Substitutions in a nanobody against a bacterial ferredoxin

The surface this nanobody covers is largely nonpolar, made of two helical stretches and nearby loops, with a lysine at one side. It belongs to a ferredoxin from Bacteria candidate phyla. All structures and outcomes here come from computer prediction, and none has been checked by experiment.

Target sequence: MDTEKIKIGKLMIDRNLCIGAASCIAVAPSTFELDPDNKAVLRRKAMPPTSDATARADLEDQGVDDEMLLLAAKSCPTQAIIVYDEEGKQIYP

Starting nanobody: QVQLVESGGGLVQPGGSLRLSCAASGFTDIIELMNWYRQVPGQGLEWVTSIFLSGKAFYADSVKGRFTVSRDNPKSTVSLQMNSLKPEDTGVYYCMATTDSPPGPNHWGQGTQVTVSS

This is the structural model for those sequences.
């Protein structure tokens, strides 16, 4: 468990599952925001926010690490934040 | 078997205080997050607060400064101190545990009713 840190390759938000609980924004406000439809979206460097799959390098993070991003996903009551590793494998949920 | 049991709900006047408790038992995995949500009649589920294993806590803007979450890891207990309560805080408060073993189901309590009314 302590021998390997997770490495996030990309995130995606399933808008159908998102209920606007906003826990992810509270945990990682540099990376998540609510859109006008009360859905969480991913903040991106120099690009509009999106729910589409977004590479880790393109996310606004302001120093938030991958462990914190994973915990933001885990705080979602409907598991709407989907986390992939650097090889494209889904690691959460 | 895994259980989360909430307690401490009740009827209170606006401006009053309540302390909710959530006792976890039967978990074999590490509980990374203990979460509080509330269900307001006629509205969706609302996130209230989360507290990490480390004790770091996060709050919804609507409760920040009024609610304080705390965690007693040896007792597997989370408490929510609710001060300066408002009618809009009325709802069923649910405790939810997130473990380190994905993909697993989230574990939910049965809820405790909080009613803020004069």
């Amino acid at each position: 468990m302590d021998t390997e840190k997770i490495k996030i390759g990309k995130l995606m938000i399933d808008r159908n599952l998102c209920i606007g609980a906003a826990s992810c924004i509270a945990v990682a406000p540099s990376t998540f925001e609510l859109d006008p439809d009360n859905k969480a979206v991913l903040r991106r460097k120099a690009m509009p926010p999106t729910s589409d799959a977004t590479a880790r390098a393109d996310l606004e993070d302001q120093g938030v690490d991958d462990e914190m991003l994973l915990l933001a996903a885990k705080s979602c009551p409907t598991q709407a934040i989907i986390v992939y590793d650097e090889e494209g494998k889904q690691i959460y949920p | 078997q895994v259980q989360l049991v909430e307690s401490g709900g009740g009827l209170v006047q606006p401006g009053g205080s309540l302390r909710l408790s959530c006792a976890a038992s039967g978990f074999t995995d590490i509980i990374e997050l203990m979460n509080w949500y509330r269900q307001v009649p006629g509205q969706g589920l609302e996130w209230v607060t989360s507290i990490f294993l480390s004790g770091k806590a996060f709050y919804a803007d609507s409760v920040k400064g009024r609610f304080t979450v705390s965690r007693d890891n040896p007792k597997s207990t989370v408490s929510l101190q609710m001060n300066s309560l408002k009618p809009e805080d009325t709802g069923v408060y649910y405790c939810m545990a997130t473990t380190d073993s994905p993909p697993g189901p989230n574990h939910w309590g049965q809820g405790t009713q909080v009613t803020v009314s004069s």

Numbering runs sequentially along each chain, not by an antibody scheme. One target stretch presents Ser23, Ala26 and Val27; the other presents Met68, Leu71, Lys74 and Ser75, followed by Pro77 in a loop. The binder meets them with its three CDR loops and its framework. Each variant is built on the current lead, initially the starting design, and compared with it.

Variant 1. F58Q+T98M changes the binder's Phe58 in CDR2, which rests on target Ala26 and Val27, and Thr98 in CDR3, which hydrogen-bonds to the backbone of target Lys74. Predicted binding is reduced. No reliable pose emerges; losing either the nonpolar cover or the hydrogen bond could be responsible.

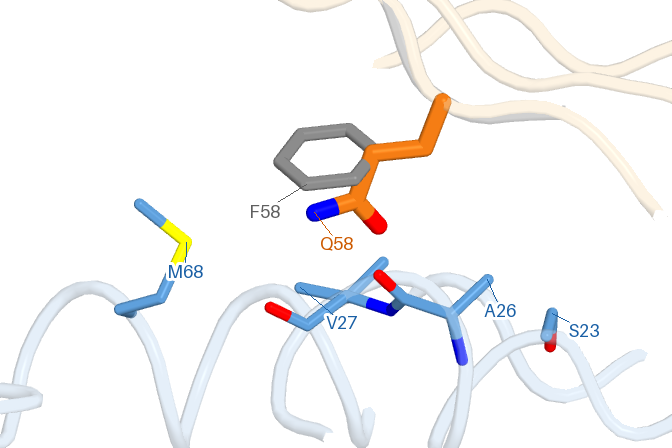
F58Q laid onto the earlier pose near target Ala26 and Val27, with the old side chain gray, the new one orange and target residues blue. Only one of the repeated predictions is pictured each time, with dashes for its possible hydrogen bonds; the text goes by what most predictions agree on, which may be fewer bonds.

Variant 2. F52L shrinks a CDR2 side chain lying against target Met68 and Leu71. Predicted binding is essentially unchanged, so the lead stands. Leucine keeps only Leu71, and binder Leu33 loses touch with target Lys74. The aromatic ring appears dispensable.

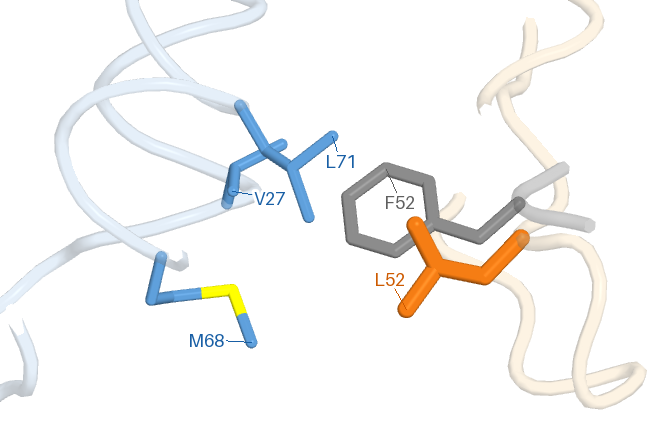
F52L with target Val27, Met68 and Leu71.

Variant 3. E32W+L33R alters two CDR1 residues that touch target Leu71: Glu32 also forms a salt bridge with Lys74, while Leu33 contacts Lys74 and Ser75. The variant is inferior by the score. Its placement is uncertain. Added bulk, or a positive charge near the target's lysine, may be the trouble.

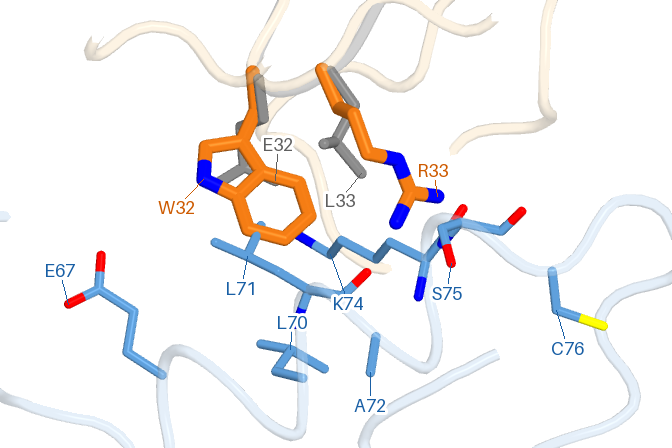
E32W+L33R laid onto the earlier pose near target Leu71, Lys74 and Ser75.

Variant 4. P102L replaces a CDR3 proline that sits against target Tyr92. Computed binding goes up, and this becomes the current lead. Leucine reaches target Ile6 and Leu70, probably burying more nonpolar surface. Hydrogen bonding to target Lys74 shifts from binder Thr98 to the backbone of Thr99, and binder Glu32 now lies near the like-charged target Glu67.

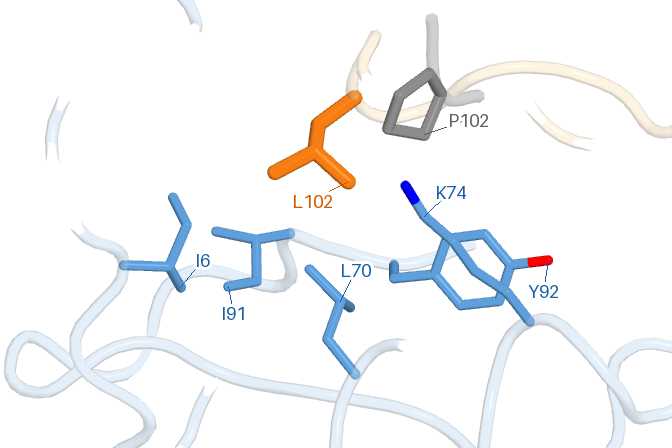
P102L with target Ile6, Leu70 and Tyr92.

Variant 5. E32V removes the binder glutamate that touches target Leu71, pairs with Lys74 and sits near Glu67. Predicted binding is sharply reduced. The model finds no dependable pose, suggesting that in this lead the salt bridge is worth more than relief from repulsion.

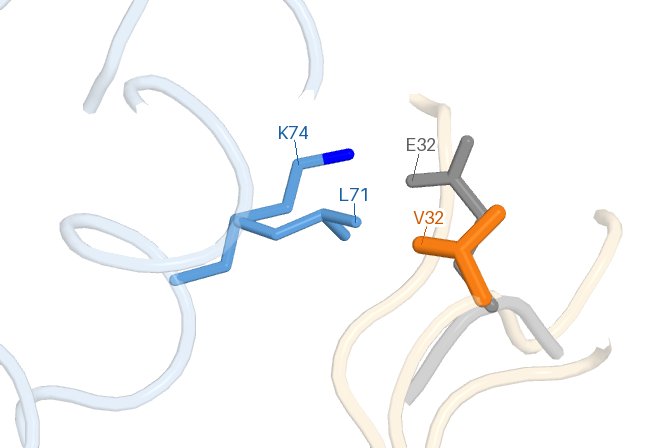
E32V laid onto the earlier pose beside target Leu71 and Lys74.

Variant 6. P103R puts a charge in CDR3, where proline only grazes target Ile91 and Pro93. The score hardly moves, and the lead is retained. Arginine finds no lasting partner and presumably points into solvent.

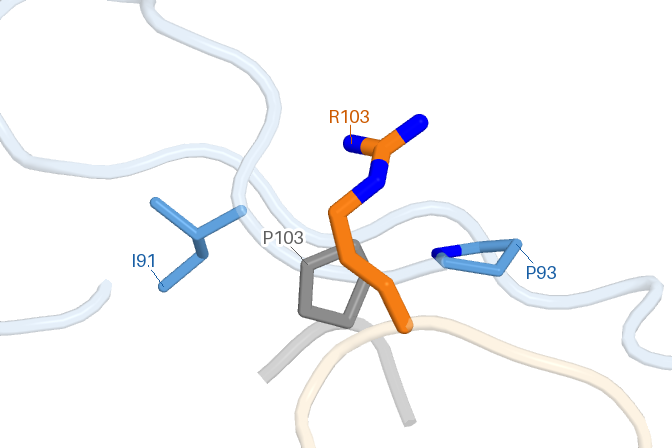
P103R with target Ile91 and Pro93.

Variant 7. S50K lengthens a small CDR2 residue that just brushes target Ser75. Computed binding goes down steeply. The complex has no convincing pose, perhaps because a long, charged side chain cannot fit so close to the target's helices.

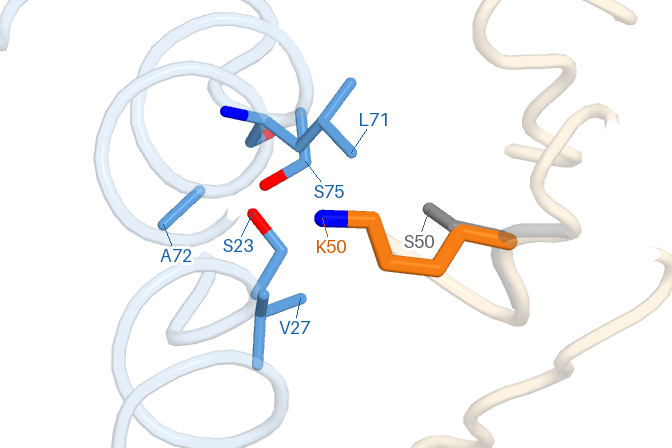
S50K laid onto the earlier pose near target Ser23, Val27 and Ser75.

Variant 8. L102G strips away the binder side chain touching target Ile6 and Leu70. By the score, the result is inferior. Glycine makes no persistent contact. Binder Gly104 and Asn106 gain hydrogen bonds to target Gln79 and Pro77, but other contacts go, and the exchange apparently cannot make up for the leucine.

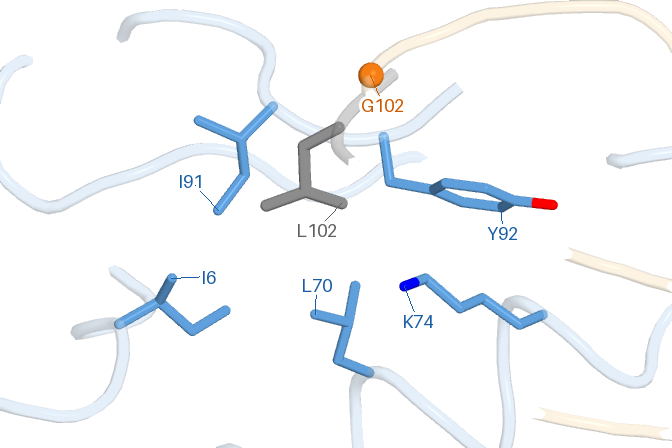
L102G with target Ile6, Leu70 and Tyr92.

Variant 9. K56N+P103L changes CDR2's Lys56, which has no stable target contact, and CDR3's Pro103, which skims target Ile91 and Pro93. Predicted binding is greatly reduced. No trustworthy pose results, and the sparse original contacts do not explain why.

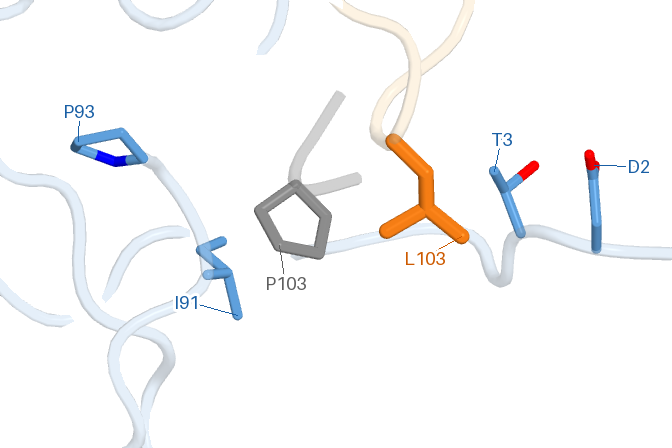
P103L near target Ile91 and Pro93.

Variant 10. F52L returns, now in the lead carrying Leu102, where the binder's Phe52 touches target Val27, Met68 and Leu71. Predicted binding is improved, and the substitution is kept. Leucine contacts only Leu71, and binder Leu102 loses target Ile6, so the contacts do not account for the gain. The contrast with variant 2 suggests that background matters.

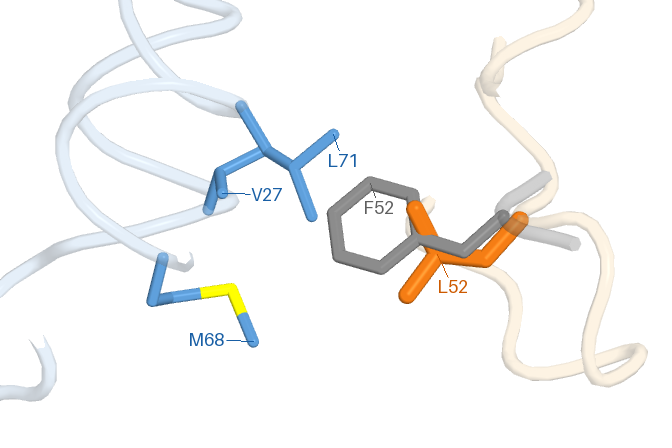
F52L with target Val27, Met68 and Leu71.

Variant 11. E32V+T98G removes the binder's salt bridge to target Lys74, its charge near Glu67 and the threonine resting on Lys74. The pair is superior by the score and becomes the current lead. Val32 keeps target Leu71, Gly98 makes no steady contact, the backbone of binder Ser101 hydrogen-bonds to Lys74, and Leu102 regains target Ile6. Glycine may let CDR3 settle around the lysine and compensate for the salt bridge, although Leu52 is also new since variant 5.

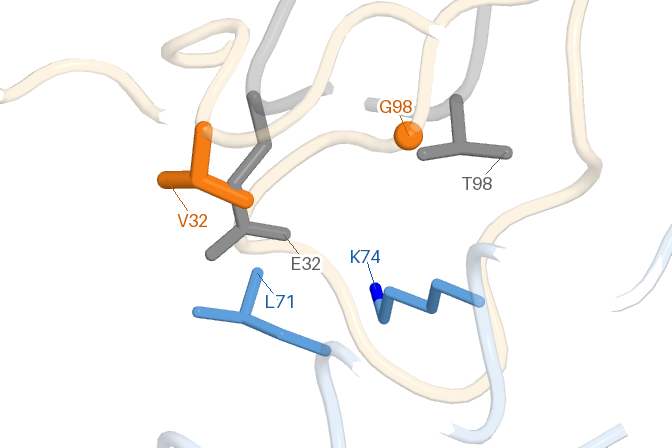
E32V+T98G with target Leu71 and Lys74.

Variant 12. F58L+S101F changes the binder's ring over target Ala26 and Val27 and the serine whose backbone bonds to Lys74. Computed binding goes down markedly. Leu58 keeps only Val27, and Phe101 loses the hydrogen bond, barely reaching Lys74. Either loss could matter.

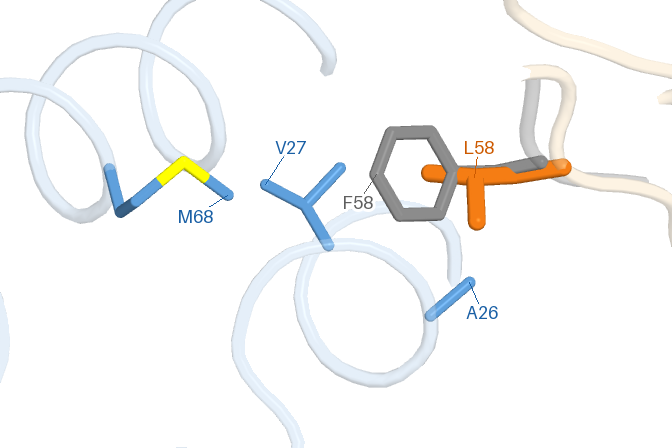
F58L with target Ala26, Val27 and Met68.

Variant 13. L33I+T99V alters the binder leucine against target Leu71, Lys74 and Ser75, and the threonine whose backbone bonds to Lys74. Predicted binding is improved, and both substitutions carry forward. Those contacts persist, while binder Asn35 gains target Ser75 and Pro103 gains target Pro93. These conservative changes may refine the fit, but their contributions cannot be separated.

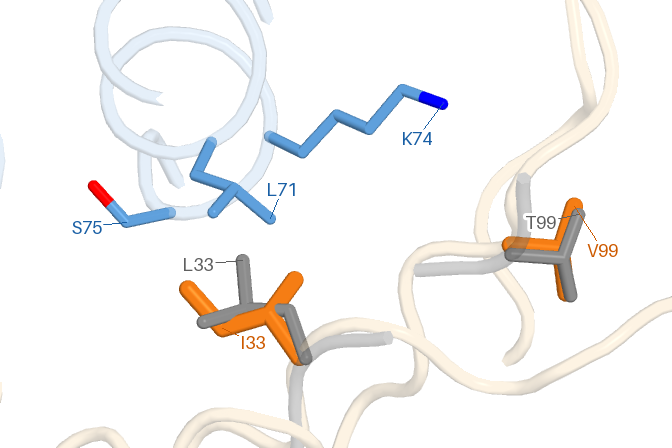
L33I+T99V with target Leu71, Lys74 and Ser75.

Variant 14. I30L swaps isomers at a CDR1 position with no regular target contact. Computed binding stays level, and the lead remains. Leucine likewise stays off the interface.

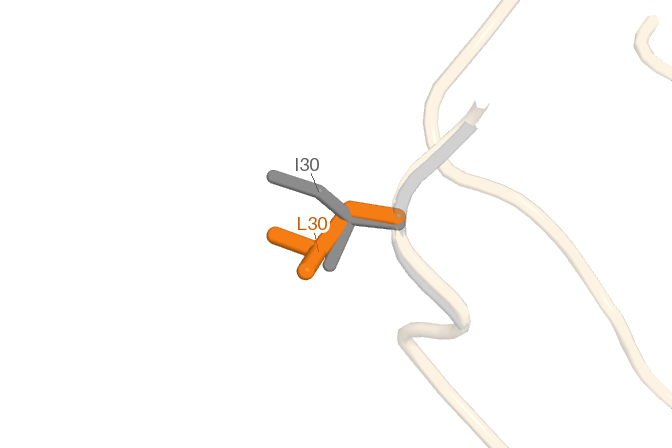
I30L, with no target residue close enough to draw.

Variant 15. V32Y+P103F puts aromatic rings in place of binder residues touching target Leu71 and Pro93, respectively. This variant is far inferior by the score. Phe103 still meets Pro93, but Tyr32 scarcely touches Leu71. Poor packing at 32 or a loop released from proline's constraint could contribute.

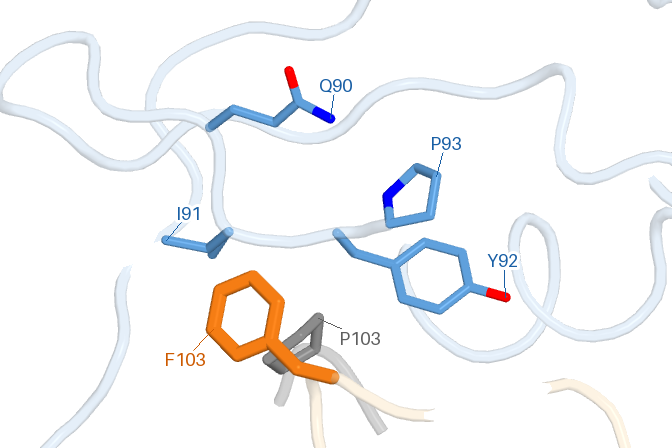
P103F with target Ile91, Tyr92 and Pro93.

Variant 16. I30T+S50D changes the binder's noncontacting Ile30 and the serine lightly touching target Ser75. Predicted binding is much reduced. Thr30 stays clear, Asp50 brushes target Ser23, Val27 and Ser75, and binder Ile33 and Asn35 lose their contacts with Lys74, despite gains elsewhere. A buried charge at 50 is the likelier cause, consistent with variant 7, though it is not isolated here.

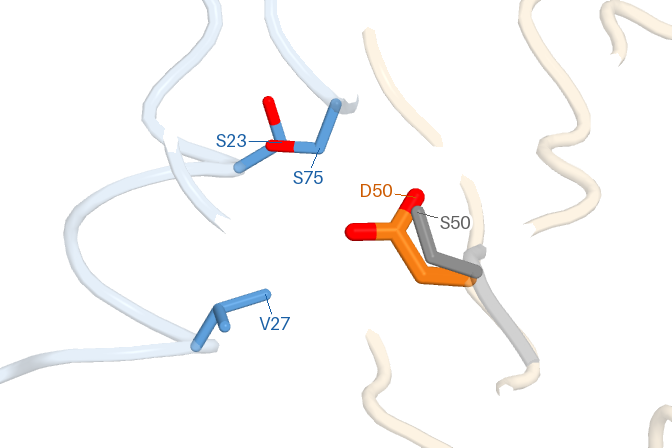
S50D with target Ser23, Val27 and Ser75.

Variant 17. I33F enlarges the binder side chain set against target Leu71, Lys74 and Ser75. Down goes computed binding, by a wide margin. No credible pose is found; a site that takes leucine or isoleucine is probably too tight for a ring.

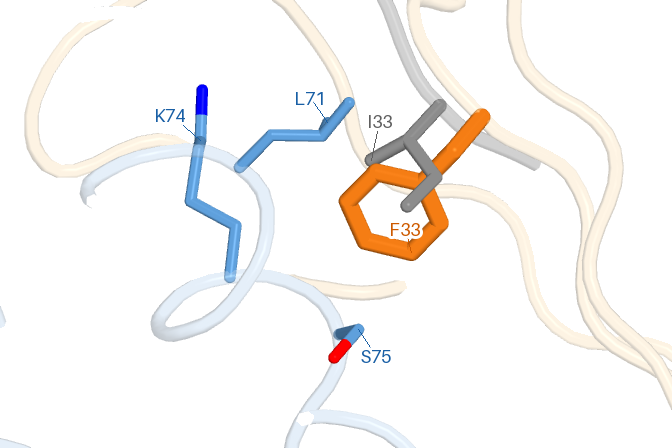
I33F laid onto the earlier pose near target Leu71, Lys74 and Ser75.

Variant 18. T28S+L52I changes CDR1's Thr28, which lies off the interface, and CDR2's Leu52, which in this lead touches target Met68 and Leu71. Predicted binding is about the same, so neither is adopted. Ser28 stays clear and Ile52 keeps only Leu71, again suggesting that Met68 contact is optional.

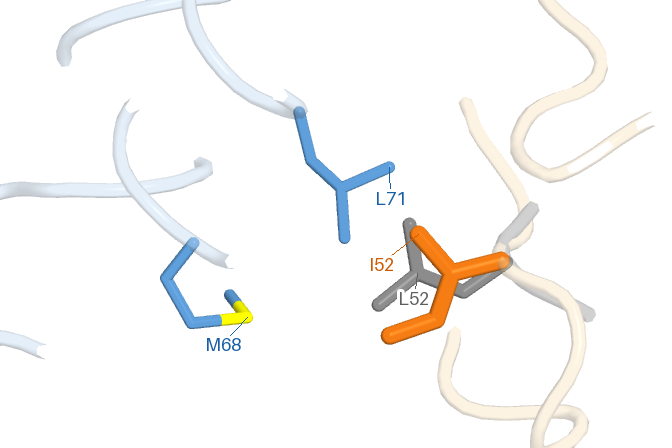
L52I with target Met68 and Leu71.

The best design is variant 13, which carries E32V+L33I+F52L+T98G+T99V+P102L. It is far superior to the start by the score, and its interface is predicted with confidence.

Final nanobody: QVQLVESGGGLVQPGGSLRLSCAASGFTDIIVIMNWYRQVPGQGLEWVTSILLSGKAFYADSVKGRFTVSRDNPKSTVSLQMNSLKPEDTGVYYCMAGVDSLPGPNHWGQGTQVTVSS

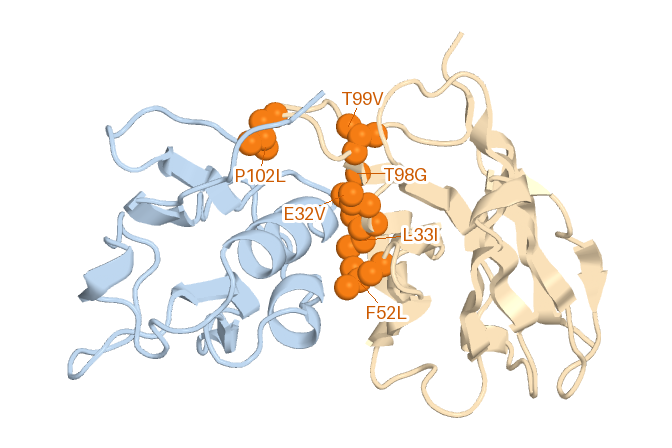
The whole final complex, with the target pale blue, the binder pale orange and side chains that differ from the start as orange spheres.

The predictions favor aliphatic side chains around target Leu71: isoleucine at binder position 33, leucine or isoleucine at 52, and valine at 32, the last only in the background with Gly98 and Leu52. They also favor leucine at 102, reaching target Ile6 and Leu70. Target Lys74 is held by hydrogen bonds from binder Asn35 and the backbones of Val99 and Ser101, without a salt bridge.

Binder Phe58 over target Ala26 and Val27 seems worth keeping, though it was only replaced in pairs. The untested framework residues supply the rest: Trp47 covers target Ala21, Ser23 and Ala26, while Tyr37, Leu45 and Trp108 surround Pro77, with Tyr37 also bonding to the backbone of Ser75.

The predictions disfavor a ring at binder position 33, charge at 50, glycine at 102 and, less certainly, aromatic bulk at 32 or 101 and large nonpolar replacements for Pro103. Conservative changes at 28 and 30 make little computed difference.